Side chain swaps in a minibinder against a tetratricopeptide repeat protein

The starting design is a helical minibinder of 90 residues. It lays its third and fourth helices against a helical face of the target, a tetratricopeptide repeat protein, while its second helix and the following loop meet a lysine-rich stretch near the target's N-terminus.

The target sequence, which may be one domain of the protein: MFGFKKKKKEVPKEMPSLSEEECTRLQQEIKKLEQKLASCEESEKQAKLFEQIGLDYADLDEIEQAISALENSLAHKESIGDGYKRLMSLYNRKRGEAARKGDDQGIDYYMGKMDDMRQIAKKVTIKGNN

The starting binder: SEEDEEDDEEFYEELLEFFKNYPGISEEEAEEIAEDAVDYYKDGRKYGYGYSRPDAIFAVFVFAEDNEKLQEALFAAMKVILKKEFKKKQ

Folding the sequences together gives this model.
Amino acid sequence: MFGFKKKKKEVPKEMPSLSEEECTRLQQEIKKLEQKLASCEESEKQAKLFEQIGLDYADLDEIEQAISALENSLAHKESIGDGYKRLMSLYNRKRGEAARKGDDQGIDYYMGKMDDMRQIAKKVTIKGNN
Amino acid sequence: SEEDEEDDEEFYEELLEFFKNYPGISEEEAEEIAEDAVDYYKDGRKYGYGYSRPDAIFAVFVFAEDNEKLQEALFAAMKVILKKEFKKKQ
Repeated sequence: MFGFKKKKKEVPKEMPSLSEEECTRLQQEIKKLEQKLASCEESEKQAKLFEQIGLDYADLDEIEQAISALENSLAHKESIGDGYKRLMSLYNRKRGEAARKGDDQGIDYYMGKMDDMRQIAKKVTIKGNN
Repeated sequence: SEEDEEDDEEFYEELLEFFKNYPGISEEEAEEIAEDAVDYYKDGRKYGYGYSRPDAIFAVFVFAEDNEKLQEALFAAMKVILKKEFKKKQ
């Protein structure tokens, strides 16, 4: 008789450093996306371009630039997709960095940003239920 | 170590009590998410990550992406834990 075992999720392991080739590819992709963004005037399309730019910066471990791009994405259109999830994780990373430095103001700031993100999710869910 | 085991048990007991008393969370769900958070906490130490208690809760929060009620409870637990850590500094 098999007993029920609760499957445990593996703890995310630290990713190895990106190769120079992958870094170059991501940087080139960002430049291409920025060129598209410069000629784009539609808010929803701008949001998608900023989202991809932000995700690419996050993969490069360029945290500040990733946050800025993802915040711009949500400013053009609120959504709870991949950009939303990554931004939430980046805010939690910044909160943890603040905690390790004993930066209580930073802890409060990034917890506040995460709380704001929860309000965005509630707003988008209400609209989707319309 | 014995210190780590006591810390892990304390974390589990605090989370379990919090989740069992959280509206809309079943006892089975409370046990599951509290255990998952402690597992992340222990694995972070084992693999060299250095997860804090709030980071461990956040890991479960990310994993619960399709369950709004669990995500709400997990974020609320993060807030409570952070307040307790802040009080310890005093």

Every structure here is computer-generated, and every effect on binding is predicted from those models rather than measured.

The binder's F58, F61 and F75 cover a patch built around the target's M88, M111 and M114. Nearby, binder residues D55 and E65 form salt bridges with the target's R95 and K85, respectively. Each design below swaps binder residues in the parent sequence, meaning the best sequence up to that point.

The first design is I33L/Y47H/F63E. I33 and Y47, in helix 2, have no consistent contact with the target, while F63, in helix 3, rests against the target's K9. This variant's engagement with the target is predicted to strengthen, and it becomes the parent sequence. L33 now meets the target's F4, H47 stays unengaged, and E63 grazes the target's K5 and K7. The binder's M78 also picks up the target's M111. Added packing or an acid near the lysines could explain the gain, but no single swap can take the credit.

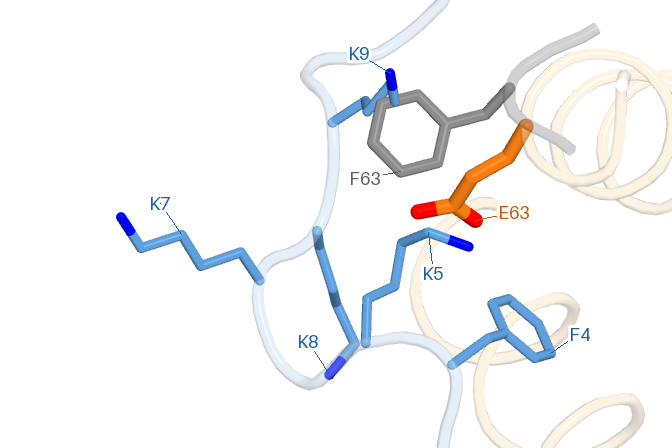
F63E near target residues K5, K7 and K9, with the old side chain in gray, the new one in orange and the target's residues in blue. Only one of the repeated predictions is pictured each time, with dashes for its possible hydrogen bonds; the description keeps to bonds found in a majority of the models.

F58L changes a helix 3 phenylalanine nestled among the target's M88, S89, N92 and M114. Swap in leucine and the predicted binding ends up far weaker. The binder cannot be placed reliably on the target. Leucine is still hydrophobic, so the site probably depends on the size and flat shape of the ring.

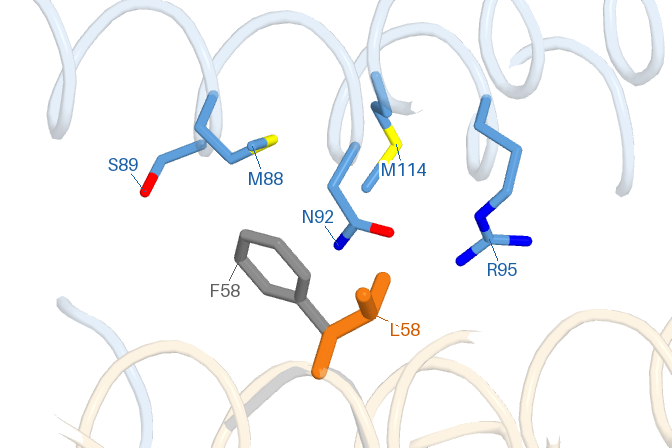
F58L laid onto the parent's pose, with target residues M88, S89, N92 and M114.

E65W replaces the loop glutamate that pairs with the target's K85. Modelled in complex with the target, this variant seems a much weaker binder. The pose moves, W65 lies against the target's I80, and the binder's F75 loses the target's R118. New contacts, from binder D43 to target K8 and binder Q71 to target R118, do not compensate. The lost salt bridge may have helped keep the binder aligned.

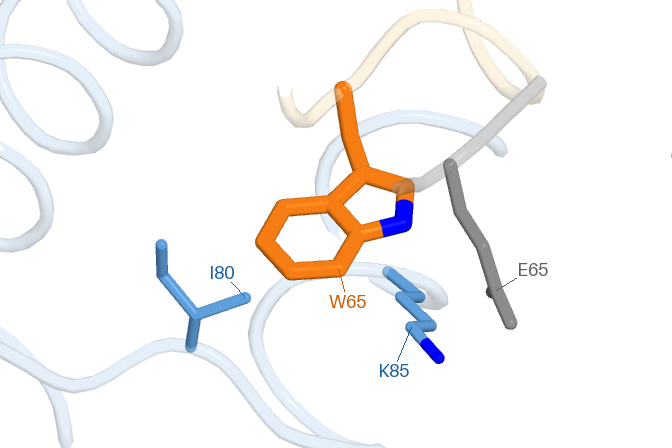
E65W with target residues I80 and K85.

F58Q puts glutamine in place of the ring that contacts the target's M88, S89, N92 and M114. Judged against the parent sequence, it confers greatly diminished predicted binding. Again no dependable pose emerges. With both a polar and an aliphatic replacement faring badly, the aromatic ring itself looks important.

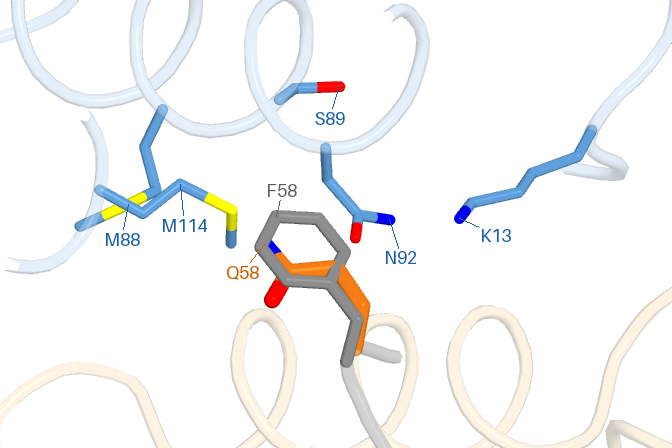
F58Q with target residues M88, S89, N92 and M114.

D43K reverses the charge of a helix 2 residue that just brushes the target's V11. Predicted engagement remains about steady, and the swap is not kept. K43 leans more fully on V11, binder Y49 hydrogen bonds to the backbone of target P12, and binder E68 pairs with target R118, while binder M78 loses target M111. These changes may offset one another, or the charge here may matter little.

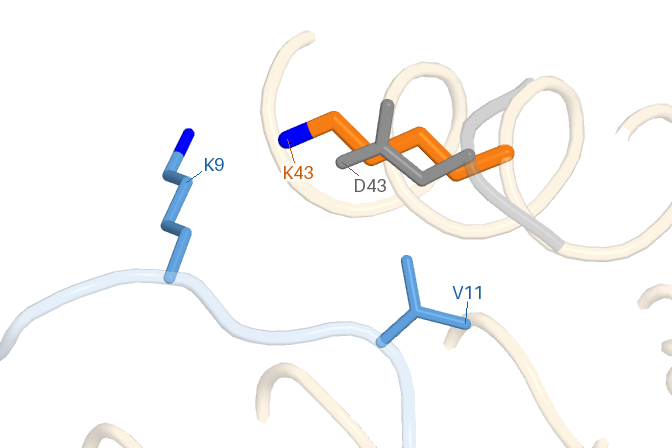
D43K with target residues K9 and V11.

V62M lengthens a helix 3 side chain that only skims the target's S89. With methionine swapped in, the design ends up a stronger predicted binder, and V62M joins the parent sequence. The pose adjusts, and M62 settles against the target's K85 and M88. A longer, flexible side chain can probably reach nonpolar surface that valine cannot, including the hydrocarbon stem of the lysine.

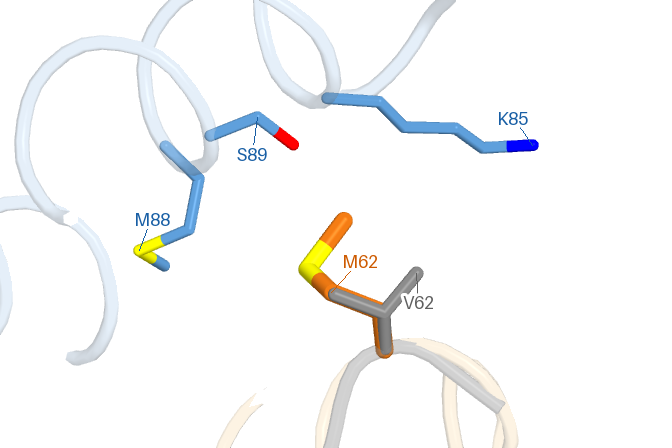
V62M, with the earlier binder laid onto the new pose, beside target residues K85, M88 and S89.

D55I replaces the helix 3 aspartate that hydrogen bonds to the target's N92 and forms a salt bridge with its R95. In the model, the variant appears to bind far more weakly. It finds no well-defined position on the target. Isoleucine's side chain cannot hydrogen bond, so it likely leaves these polar target groups facing a greasy surface without a partner.

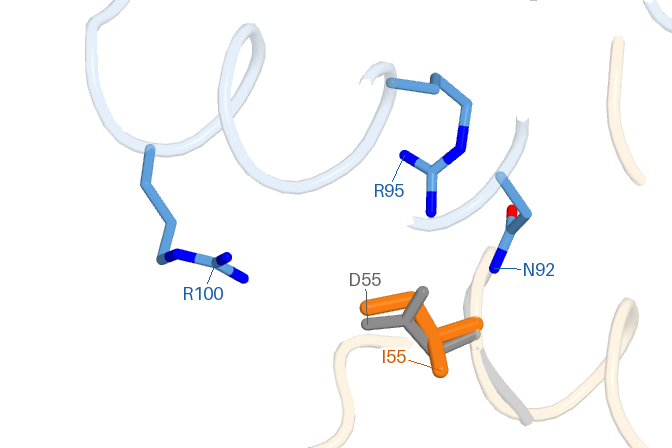
D55I laid onto the parent's pose, with target residues N92, R95 and R100.

F75R alters the helix 4 ring that sits against the target's M111, M114, D115 and R118. Relative to the parent sequence, it brings a large drop in computed binding. The binder's placement becomes uncertain. Arginine could in principle pair with the target's D115, but putting a positive charge by the methionines and R118, and giving up the ring, probably costs much more.

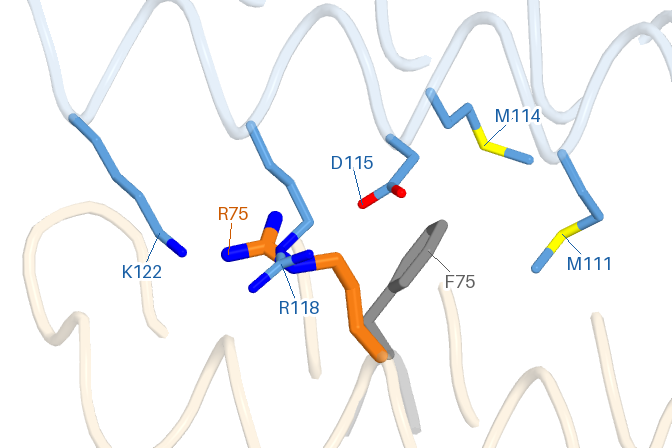
F75R laid onto the parent's pose, with target residues M111, M114, D115 and R118.

E65Q/F75A/F86V changes that same ring, the glutamate paired with the target's K85, and a helix 4 phenylalanine touching the target's D104 and I107. Engagement is predicted to fade sharply. Only glancing contacts remain at these positions: Q65 with the target's Y84 and K85, A75 with its R118, and V86 with its D104. Binder K79 gains target M111 and D115, while binder L82 loses target I107. Lost ring packing and the lost K85 salt bridge are both plausible causes, and this design cannot separate them.

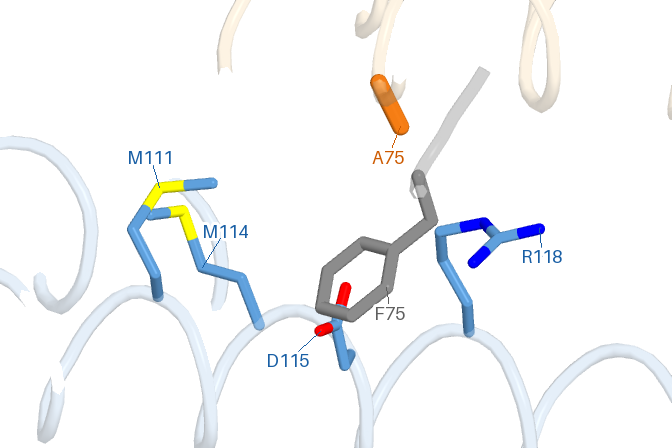
F75A with target residues M111, M114, D115 and R118.

L82E puts an acid in helix 4 where leucine contacts the target's R95, I107 and M111. Make this swap and the predicted binding ends up stronger, so L82E enters the parent sequence. E82 still lies along R95 and I107 and adds a salt bridge to R95. The pose also shifts, bringing binder M78 onto target R95 and M114, and binder K79 onto target M111. The gain may come from helix 4 seating better once leucine is gone, and need not rest on the new charge.

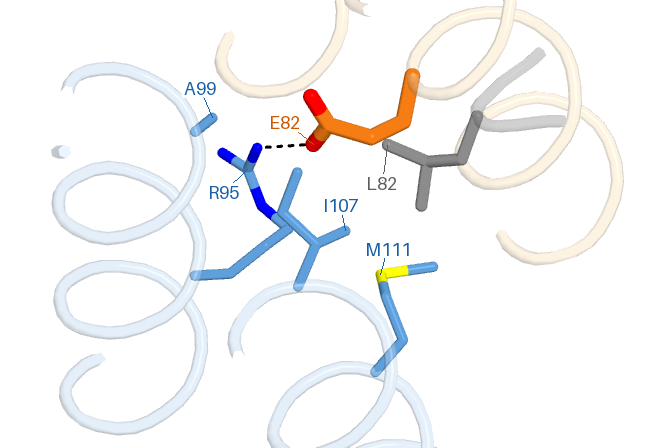
L82E with target residues R95, I107 and M111.

Y49L replaces a loop tyrosine lying along the target's V11, P12 and K13. Modelled with the target, the variant seems little different as a binder and is not carried forward. L49 keeps only a light touch on P12, which suggests that the tyrosine's contacts with this target loop contribute little.

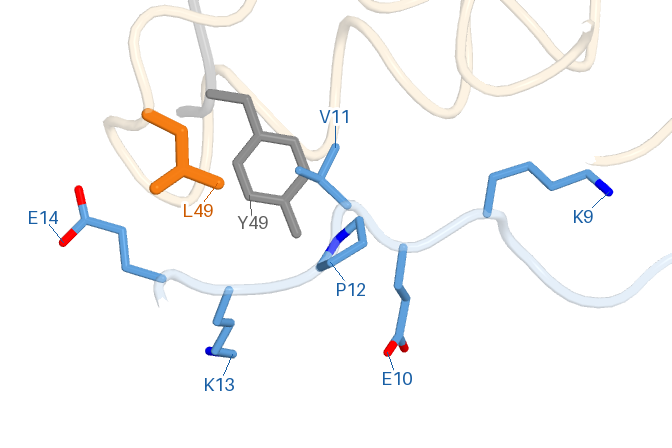
Y49L with target residues V11, P12 and K13.

A59Q/E72D/M78Q spans helices 3 and 4. A59 has no lasting target contact, E72 grazes the target's R118, and M78 rests on its R95, M111 and M114. Judged against the parent sequence, the set confers no clear change in predicted binding, so the parent stands. Q59 stays unengaged, D72 forms salt bridges with the target's R118 and K122, and Q78 hydrogen bonds to its N92 while keeping M111. New polar contacts may balance lost packing, though the individual effects are unknown.

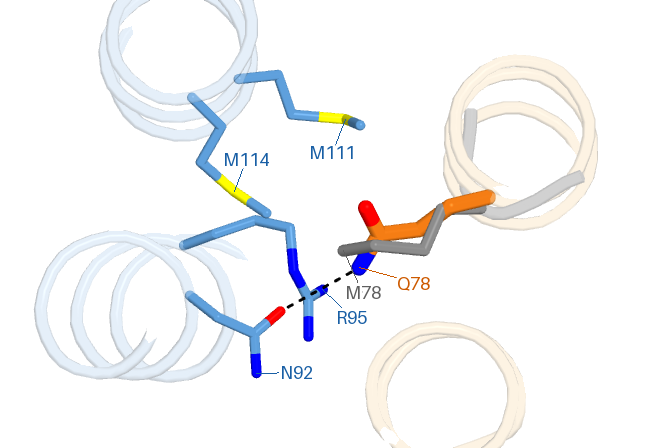
M78Q with target residues N92, R95, M111 and M114.

D55N removes the charge from the aspartate that engages the target's N92 and R95. The variant's engagement is expected to hold roughly steady, and the parent keeps D55. N55 hydrogen bonds to both target residues. Set beside D55I, this suggests that the position needs a small hydrogen-bonding side chain more than a negative charge.

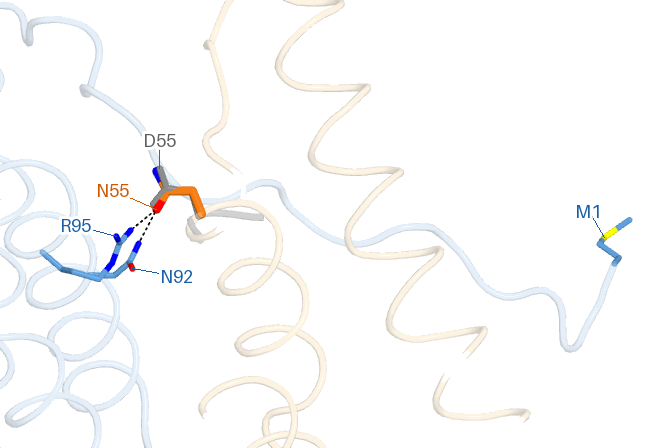
D55N with target residues N92 and R95.

E82V exchanges the glutamate that touches the target's I107 and pairs with its R95. Swap in valine and the design is predicted to bind much like the parent sequence, which retains E82. The pose shifts, and V82 contacts R95 without a salt bridge. That bridge therefore looks dispensable, and glutamate and valine may both simply fit here better than leucine.

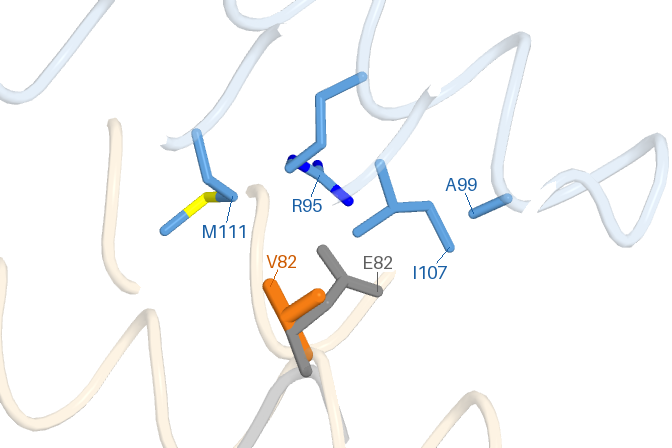
E82V with target residues R95, A99 and I107.

E63D shortens a helix 3 acid in faint contact with the target's K5 and K6. In the modelled complex it appears to bind about as well, and the parent is unchanged. D63 brushes the target's F2 and G3 instead. Such light, changeable contacts suggest that this position has no fixed partner.

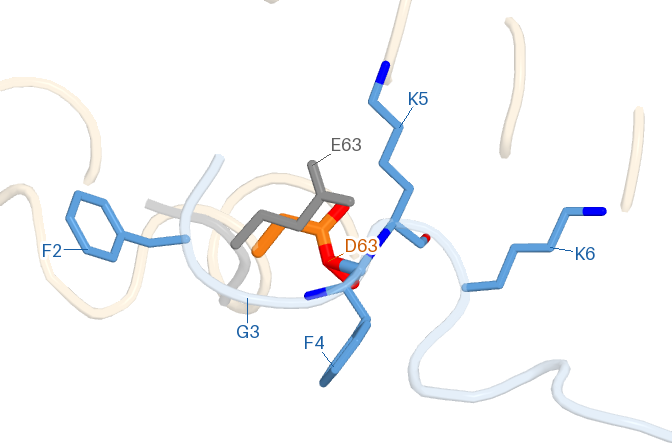
E63D with target residues F2, G3, K5 and K6.

E82W puts tryptophan where glutamate meets the target's R95 and I107. Compared with the parent sequence, it confers much poorer predicted binding. W82 keeps only I107 and the pose moves, with binder M78 losing target R95 and M114 and binder F86 losing target I107. Since valine manages without the charge, bulk is the likelier problem, with the large ring perhaps levering helix 4 out of place.

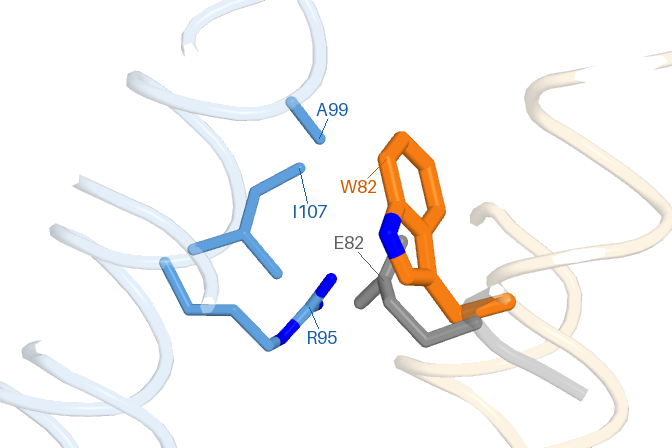
E82W with target residues R95, A99 and I107.

K89D reverses a charge at the end of helix 4, where lysine only just reaches the target's A99 and R100. Predicted engagement stays about level, and the swap is not adopted. D89 has no consistent target contact, so this end of the helix probably lies outside the working interface.

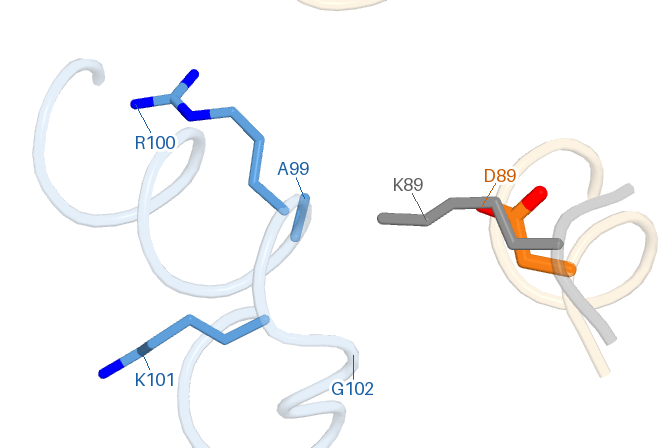
K89D with target residues A99, R100 and K101.

F61Y/F75K/F86A changes three phenylalanines. F61, in helix 3, contacts the target's M88 and R118, F75 covers its M111, M114, D115 and R118, and F86 meets its G102, D104 and I107. With these swaps the design ends up a far weaker predicted binder. There is no trustworthy pose from which to read new contacts. A positive charge at position 75 echoes F75R and could be enough to explain the loss, but the other swaps may contribute.

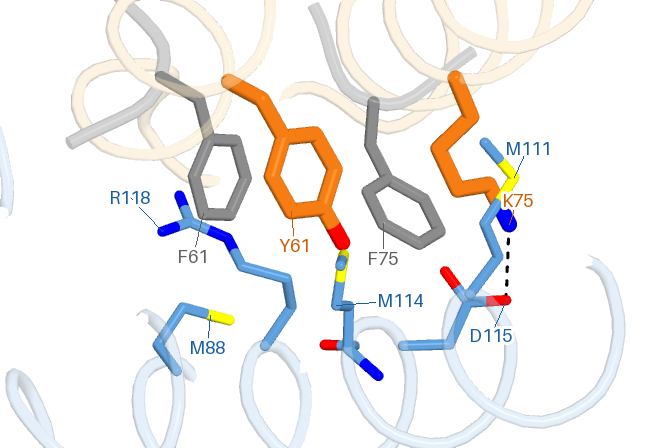
F75K and F61Y with target residues M88, M111, M114 and R118.

D43L/Y49L/E82V replaces an aspartate skimming the target's K8, K9 and E10, the tyrosine along its V11, P12 and K13, and the glutamate paired with its R95. Modelled on the target, this variant seems much the same as a binder, and the parent stays. L43 meets the target's K9, L49 its P12 and E14, and V82 its R95. The binder's D36 and D39 also reach K9, with D36 forming a salt bridge. Rearranging contacts along this target loop again appears to matter little.

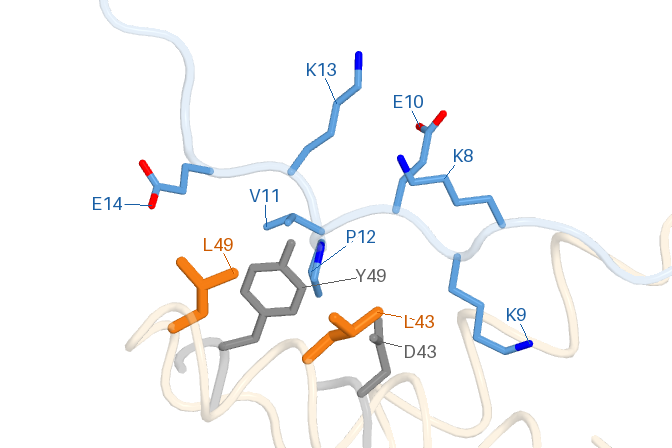
Y49L and D43L with target residues K9, V11, P12 and E14.

The best design overall carries I33L/Y47H/V62M/F63E/L82E. It is predicted to bind far better than the start, and its interface is modelled with confidence.

Its sequence: SEEDEEDDEEFYEELLEFFKNYPGISEEEAEELAEDAVDYYKDGRKHGYGYSRPDAIFAVFMEAEDNEKLQEALFAAMKVIEKKEFKKKQ

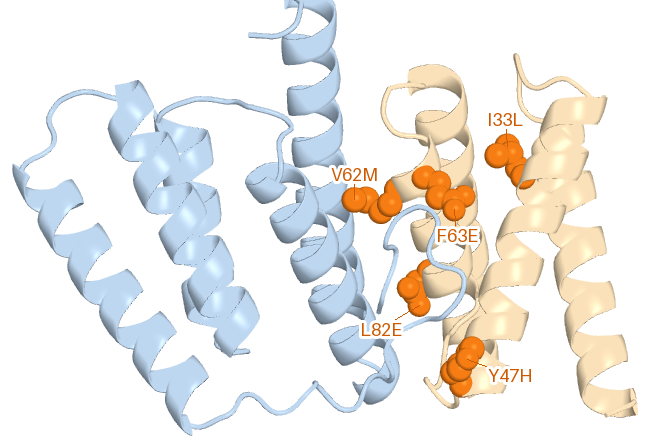
The whole final complex, with the target in pale blue, the binder in pale orange and the side chains that differ from the start as orange spheres.

Against this target, the predictions favor an aromatic core over the methionine patch: binder F58 against target M88 and M114, and binder F75 against target M111, M114 and R118. A methionine at binder position 62 extends that packing to target K85 and M88. The binder's F61 and F86 also sit in the interface, though neither is tested alone.

Around the core, the predictions favor aspartate or asparagine at binder position 55, hydrogen bonding to target N92 and R95, and glutamate at 65, facing target K85. At 82, glutamate or valine serves best. Binder positions 43, 49 and 89 tolerate the swaps tried, and 63 accepts either acid. The changes to avoid, by these predictions, are giving up the ring at 58 or 75, putting a hydrophobic side chain such as isoleucine at 55, and placing a bulky tryptophan at 65 or 82.